# Editing a minibinder against a bacterial PadR-like regulator

A tryptophan on one of the target's helices was the landmark of this site, with a phenylalanine about a turn away and a proline-rich loop nearby. The target was a bacterial transcriptional regulator of the PadR-like family, and the binder was a helical miniprotein of 77 residues. All structures and outcomes here were computed, with no experiment to confirm them.

Target sequence: MLELATLGILQSKPLHGYRLKQQLEQFMSGCISVNYGAIYPLLRRLEERGDITTLIQEAGEAGPSRKIYSITSQGAIAFRRKMLEHPHESWVNARSRFIIKYFFFSHLEPAERIKLLEHRIMVCRLRLETLEVQPIPSDDFYEIAVWHRFIAVIKEELEWLNQRLALEQRQELESRN

Starting binder: MEKLSREEIEKKIEKMNSDELYYLLYKLSKEGASNEEARRLVFRYFIRMMMGPDDDPKAYRNFIKKTIIELYEIVMN

Every edit was made in the binder, and each design was compared with the parent sequence, meaning the best one so far.

## The helical face and the proline-rich loop

The first design combined p.Tyr22Ser and p.Ile47Arg, and computed binding stayed about level. Tyr22 had rested against target Leu126 and Arg127 and hydrogen-bonded to Thr130, while Ile47 had touched target Phe150. Neither replacement kept a steady contact, so these interactions seemed dispensable in this background. The parent sequence was retained.

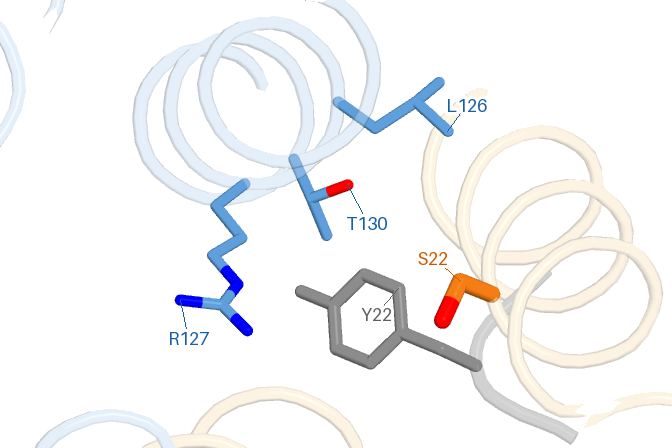
The p.Tyr22Ser edit beside Leu126, Arg127 and Thr130, with the old side chain gray, the new one orange and target residues blue. These views use one predicted model apiece and draw its polar contacts as dashes; only those that persist from model to model count as bonds in the text.

With p.Arg39Trp and p.Pro57Thr, computed binding went up sharply. Arg39 had only grazed the target loop, whereas Trp39 lay against Ile136, Pro137, Ser138 and Trp147. Thr57 settled against target His88, and binder Arg40 gained a salt bridge to Glu143. Closer packing at either edited position may have helped. This became the parent sequence.

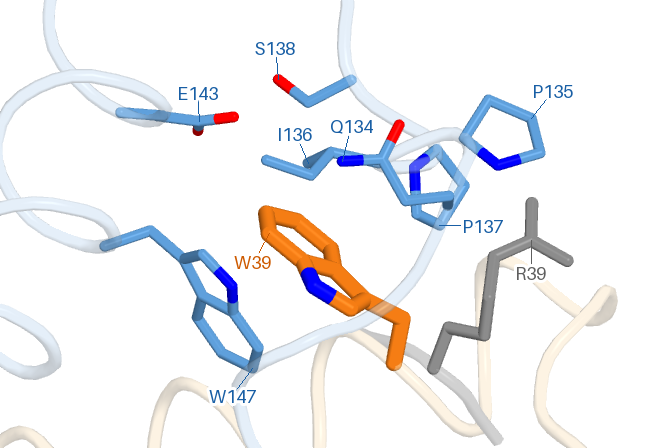
The p.Arg39Trp edit with the target's Gln134 to Ser138 loop, Glu143 and Trp147.

## Around the target's Trp147 and Leu126

Computed binding went down steeply with p.Asn17Thr, p.Phe43Val and p.Met49Leu. Phe43 had spanned target Glu143, Val146, Trp147 and Phe150, Met49 had met Ser90 and the Trp91 backbone, and Asn17 had skimmed His88. The edited binder could not be placed reliably. Valine's short reach was a plausible cause, though the other edits could have contributed.

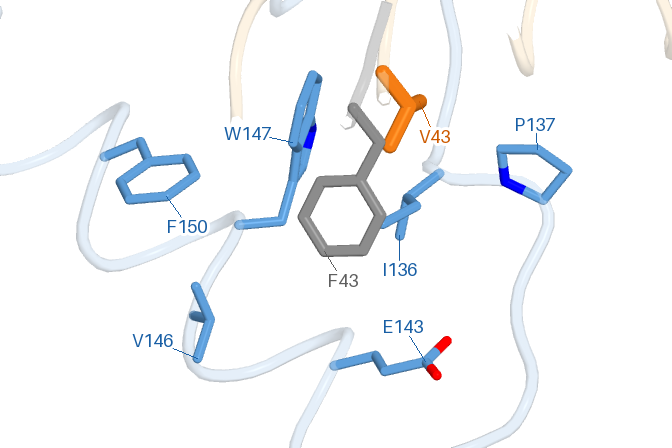
The p.Phe43Val edit near target Glu143, Val146, Trp147 and Phe150.

Pairing p.Phe43Gln with p.Gly52Asn also brought a large fall in computed binding. Again no trustworthy binding arrangement emerged. A polar amide was probably a poor substitute for a ring on this largely hydrophobic patch, although losing Gly52, at the margin near target Ser90, might also have strained the binder's loop.

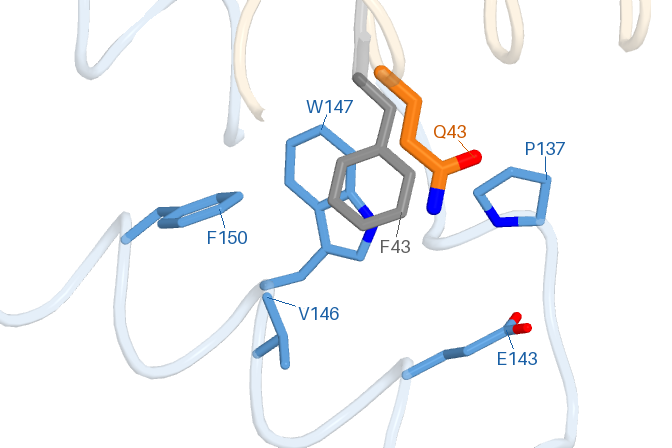
The p.Phe43Gln edit facing target Val146, Trp147 and Phe150.

The design carrying p.Tyr23Pro and p.Glu36Asn sent computed binding far down. Tyr23 had leaned on target Leu126, Glu36 had hardly reached Pro137, and the new complex was too uncertain to interpret. Proline lacks a backbone amide hydrogen, so it may have disrupted the binder's second helix as well as removing the ring.

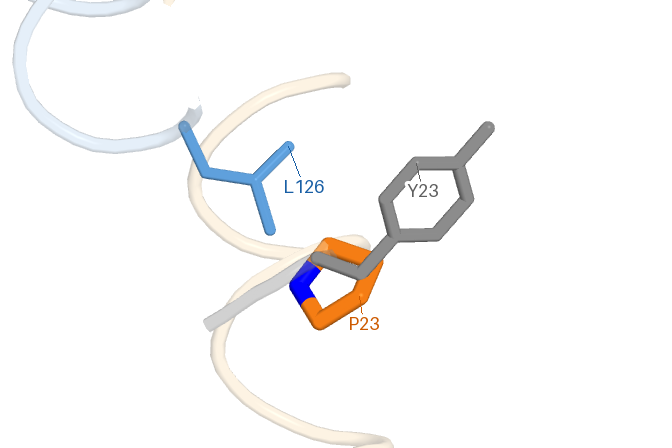
The p.Tyr23Pro edit opposite target Leu126.

## The His88 loop and the Arg127 helix

For p.Met49Asp with p.Ile64Phe, computed binding went up. Asp49 kept methionine's backbone hydrogen bond to target Trp91, added one to Val92 and formed a salt bridge with Arg127. Phe64 reached target His88, which isoleucine had not steadily contacted. Charge pairing and ring packing were both plausible contributors, and both edits entered the parent sequence.

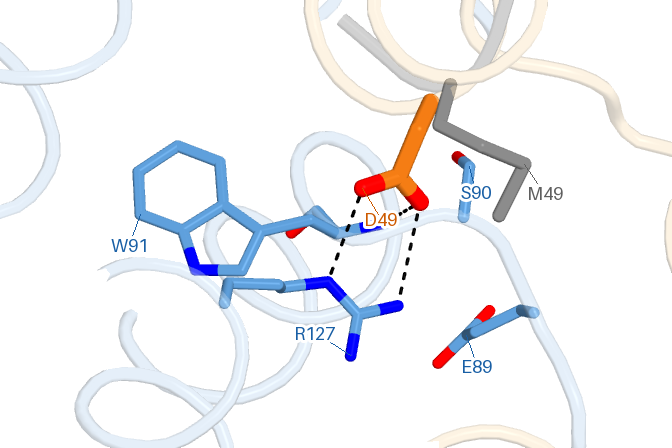
The p.Met49Asp edit with target Ser90, Trp91 and Arg127.

Next came p.Lys30Gln and p.Phe46Gln, which lowered computed binding. Position 30 stayed at the fringe of target Val133. Phe46 had bridged target Arg127, Thr130, Leu131, Trp147 and Phe150, but glutamine kept only Leu131 and Phe150. The smaller, polar side chain probably filled this space less well.

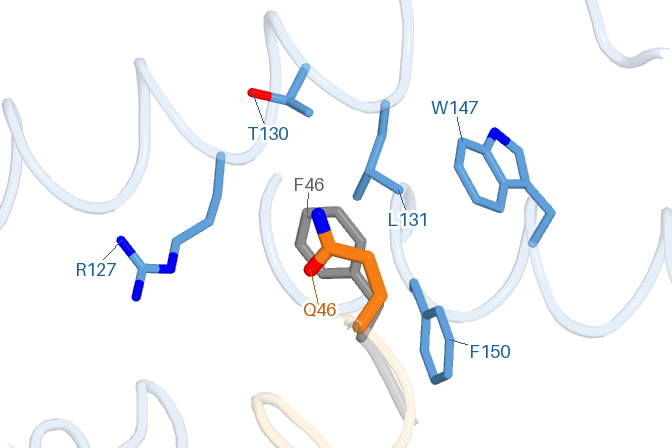
The p.Phe46Gln edit among target Arg127, Thr130, Leu131, Trp147 and Phe150.

Computed binding rose with p.Tyr26Val and p.Arg61Phe. Tyr26 had covered target Leu126, Glu129 and Thr130, while valine touched only Glu129. Phe61 contacted target His88, as arginine had. An aromatic neighbor may have suited the histidine better, but the contacts did not clearly explain the gain. Both edits were carried forward.

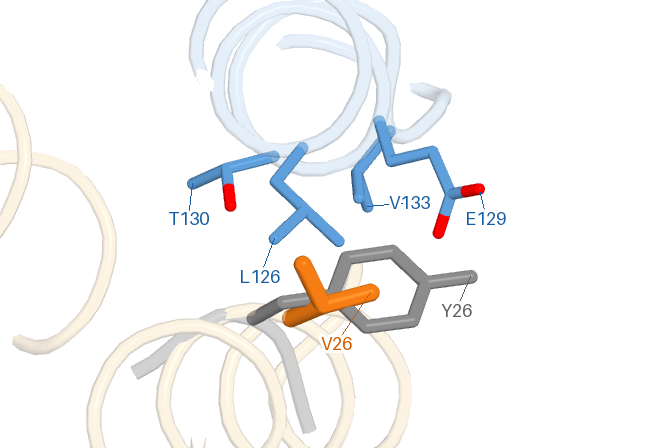
The p.Tyr26Val edit alongside target Leu126, Glu129 and Thr130.

## Between the target's Thr130 and Phe150

Together, p.Tyr22Ser, p.Trp39Gln and p.Phe46Val drove computed binding down heavily. Ser22 lost tyrosine's hydrogen bond to target Arg127, Gln39 traded tryptophan's contacts for Gln134, and Val46 no longer reached Arg127 or Thr130. Binder Arg40 also lost its salt bridge. The cost could not be assigned to any one edit.

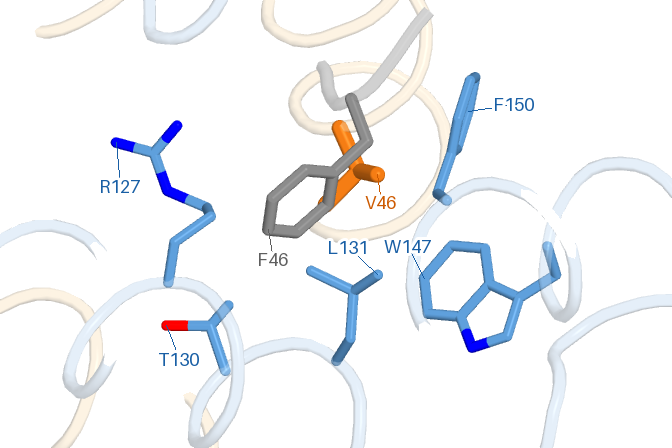
The p.Phe46Val edit with target Arg127, Thr130, Leu131 and Trp147.

When p.Phe46Val was paired with p.Met76Asn, computed binding went down, though less severely. Valine retained only target Leu131 and Phe150, just as glutamine had. Position 76 had no steady contact before or after, which pointed to the missing ring and suggested that hydrophobicity alone was insufficient at 46.

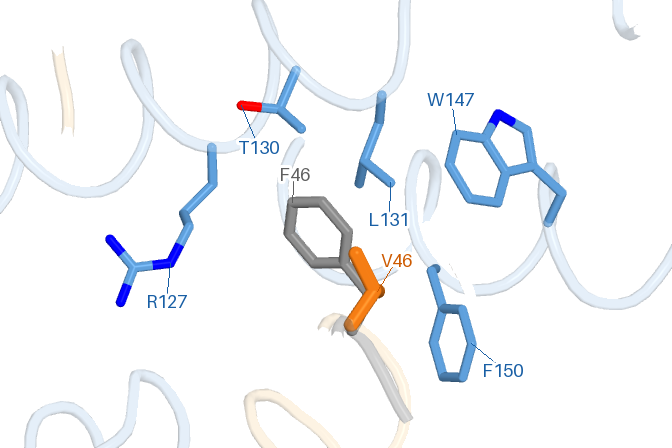
The p.Phe46Val edit near target Leu131 and Phe150.

A design with p.Leu25Phe and p.Arg48Asp saw computed binding drop sharply. Leu25 had sat against target Thr130 and Arg48 had brushed Ser90. Neither replacement held a contact, and the binder shifted on the target. The bulkier ring or the reversed charge may have disturbed its seating.

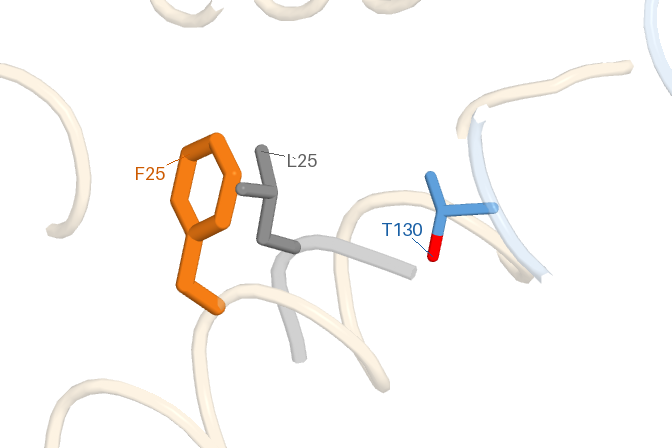
The p.Leu25Phe edit next to target Thr130.

The combination of p.Phe43Met, p.Gly52Leu and p.Phe61Tyr reduced computed binding. Met43 kept target Val146, Trp147 and Phe150 but lost Glu143. Position 52 remained marginal near target Val92, and Tyr61 still met His88. Methionine seemed a partial stand-in for the ring, with the caveat that this design, too, had other edits.

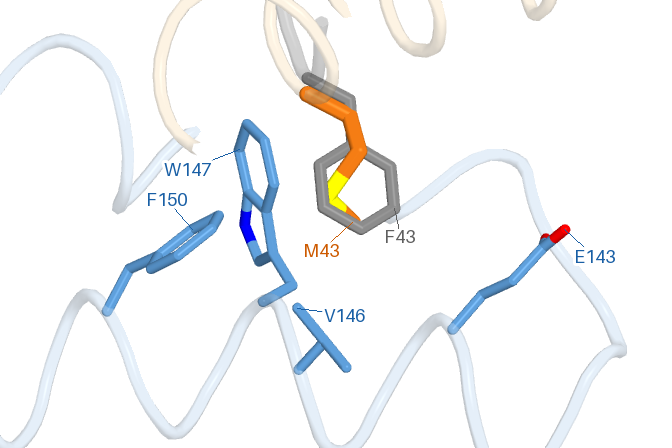
The p.Phe43Met edit against target Glu143, Val146, Trp147 and Phe150.

Computed binding fell a long way with p.Tyr23Leu and p.Asn35Gly. Leu23 still touched target Leu126, Gly35 lost asparagine's faint contact with Pro137, and binder Ser34 left Pro135. These small changes did not account for so large a fall.

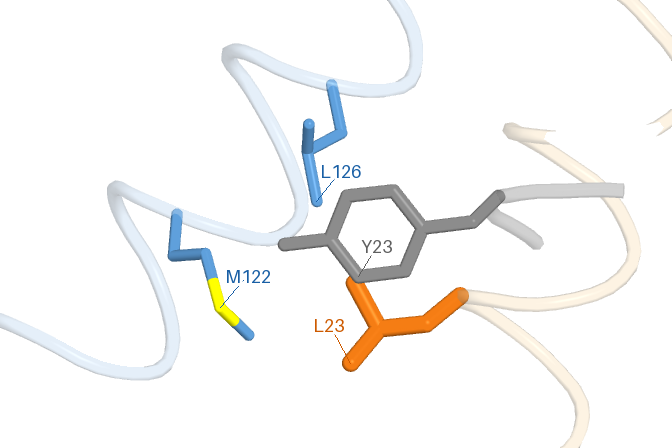
The p.Tyr23Leu edit near target Met122 and Leu126.

## Along the target's Val133 to Ser138 stretch

With p.Ser29Trp and p.Arg40Tyr, computed binding went down. Trp29 turned a glancing approach into contacts with target Thr130, Val133 and Trp147, including a hydrogen bond to the Thr130 backbone. Tyr40 replaced the salt bridge to target Glu143 with a neutral hydrogen bond. Losing the charge pair may have outweighed the added packing, or the tryptophan may have crowded the site.

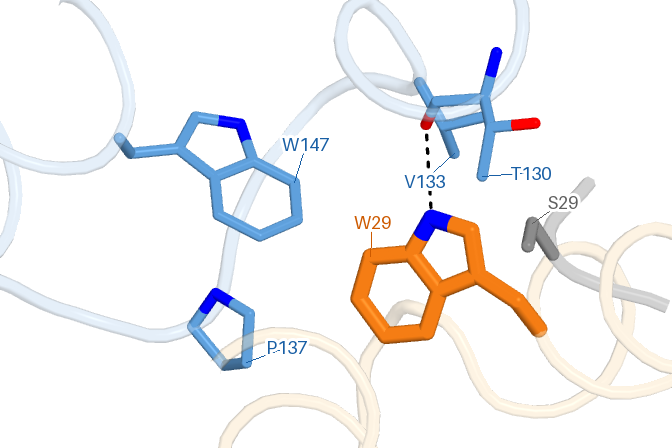
The p.Ser29Trp edit with target Thr130, Val133 and Trp147.

Introducing p.Trp39Gln, p.Met51Ser and p.Pro53Gly raised computed binding. Gln39 gave up target Ile136, Ser138 and Trp147 but lay along Gln134, Pro135 and Pro137, with a backbone hydrogen bond to Gln134. Ser51 lost methionine's contact with target Phe150, and Gly53 moved from skimming Ser33 to skimming Ile32, Val92 and Asn93. A more flexible binder loop may have helped, and tryptophan was evidently not required at 39. All these edits were kept.

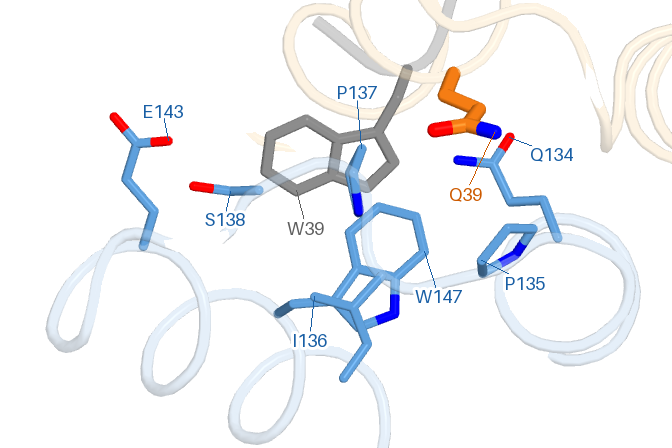
The p.Trp39Gln edit beside target Gln134, Pro135, Pro137 and Trp147.

## What the target wanted

That last design was the best overall, with computed binding far above the start and a confidently predicted interface. Relative to the start, it carried p.Tyr26Val, p.Arg39Gln, p.Met49Asp, p.Met51Ser, p.Pro53Gly, p.Pro57Thr, p.Arg61Phe and p.Ile64Phe.

Final binder: MEKLSREEIEKKIEKMNSDELYYLLVKLSKEGASNEEAQRLVFRYFIRDMSGGDDDTKAYFNFFKKTIIELYEIVMN

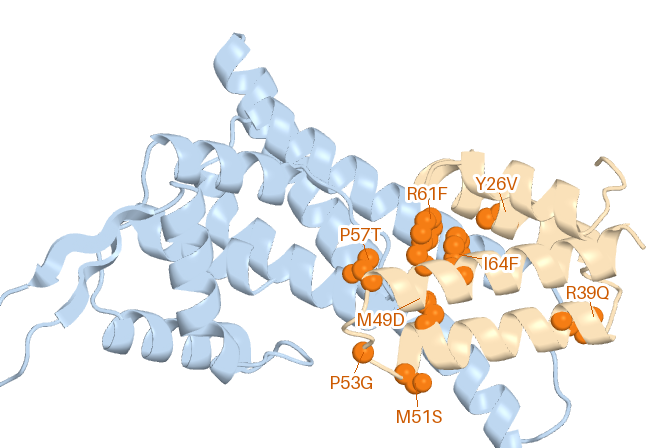
The whole final complex, with the target pale blue, the binder pale orange and side chains that differ from the start as orange spheres.

The predictions favored binder phenylalanines at 43 and 46, covering the target surface around Leu131, Trp147 and Phe150, with Met50 against Trp91 and Ile154. They also favored complementary charges, with binder Asp49 facing Arg127 and Arg40 facing Glu143. Aromatic binder residues at 60, 61 and 64 gathered around target His88, while Tyr23 and Leu25 sat against Leu126 and Thr130. Position 39 accommodated either tryptophan or glutamine along the target loop, depending on the accompanying edits.

The predictions disfavored designs with smaller or polar side chains at binder positions 43 and 46, a replaced Tyr23, extra bulk at 25 or no positive charge at 40. Because edits always came in groups, these preferences remained inferences, best supported at 43 and 46, where different substitutions repeatedly accompanied lower computed binding.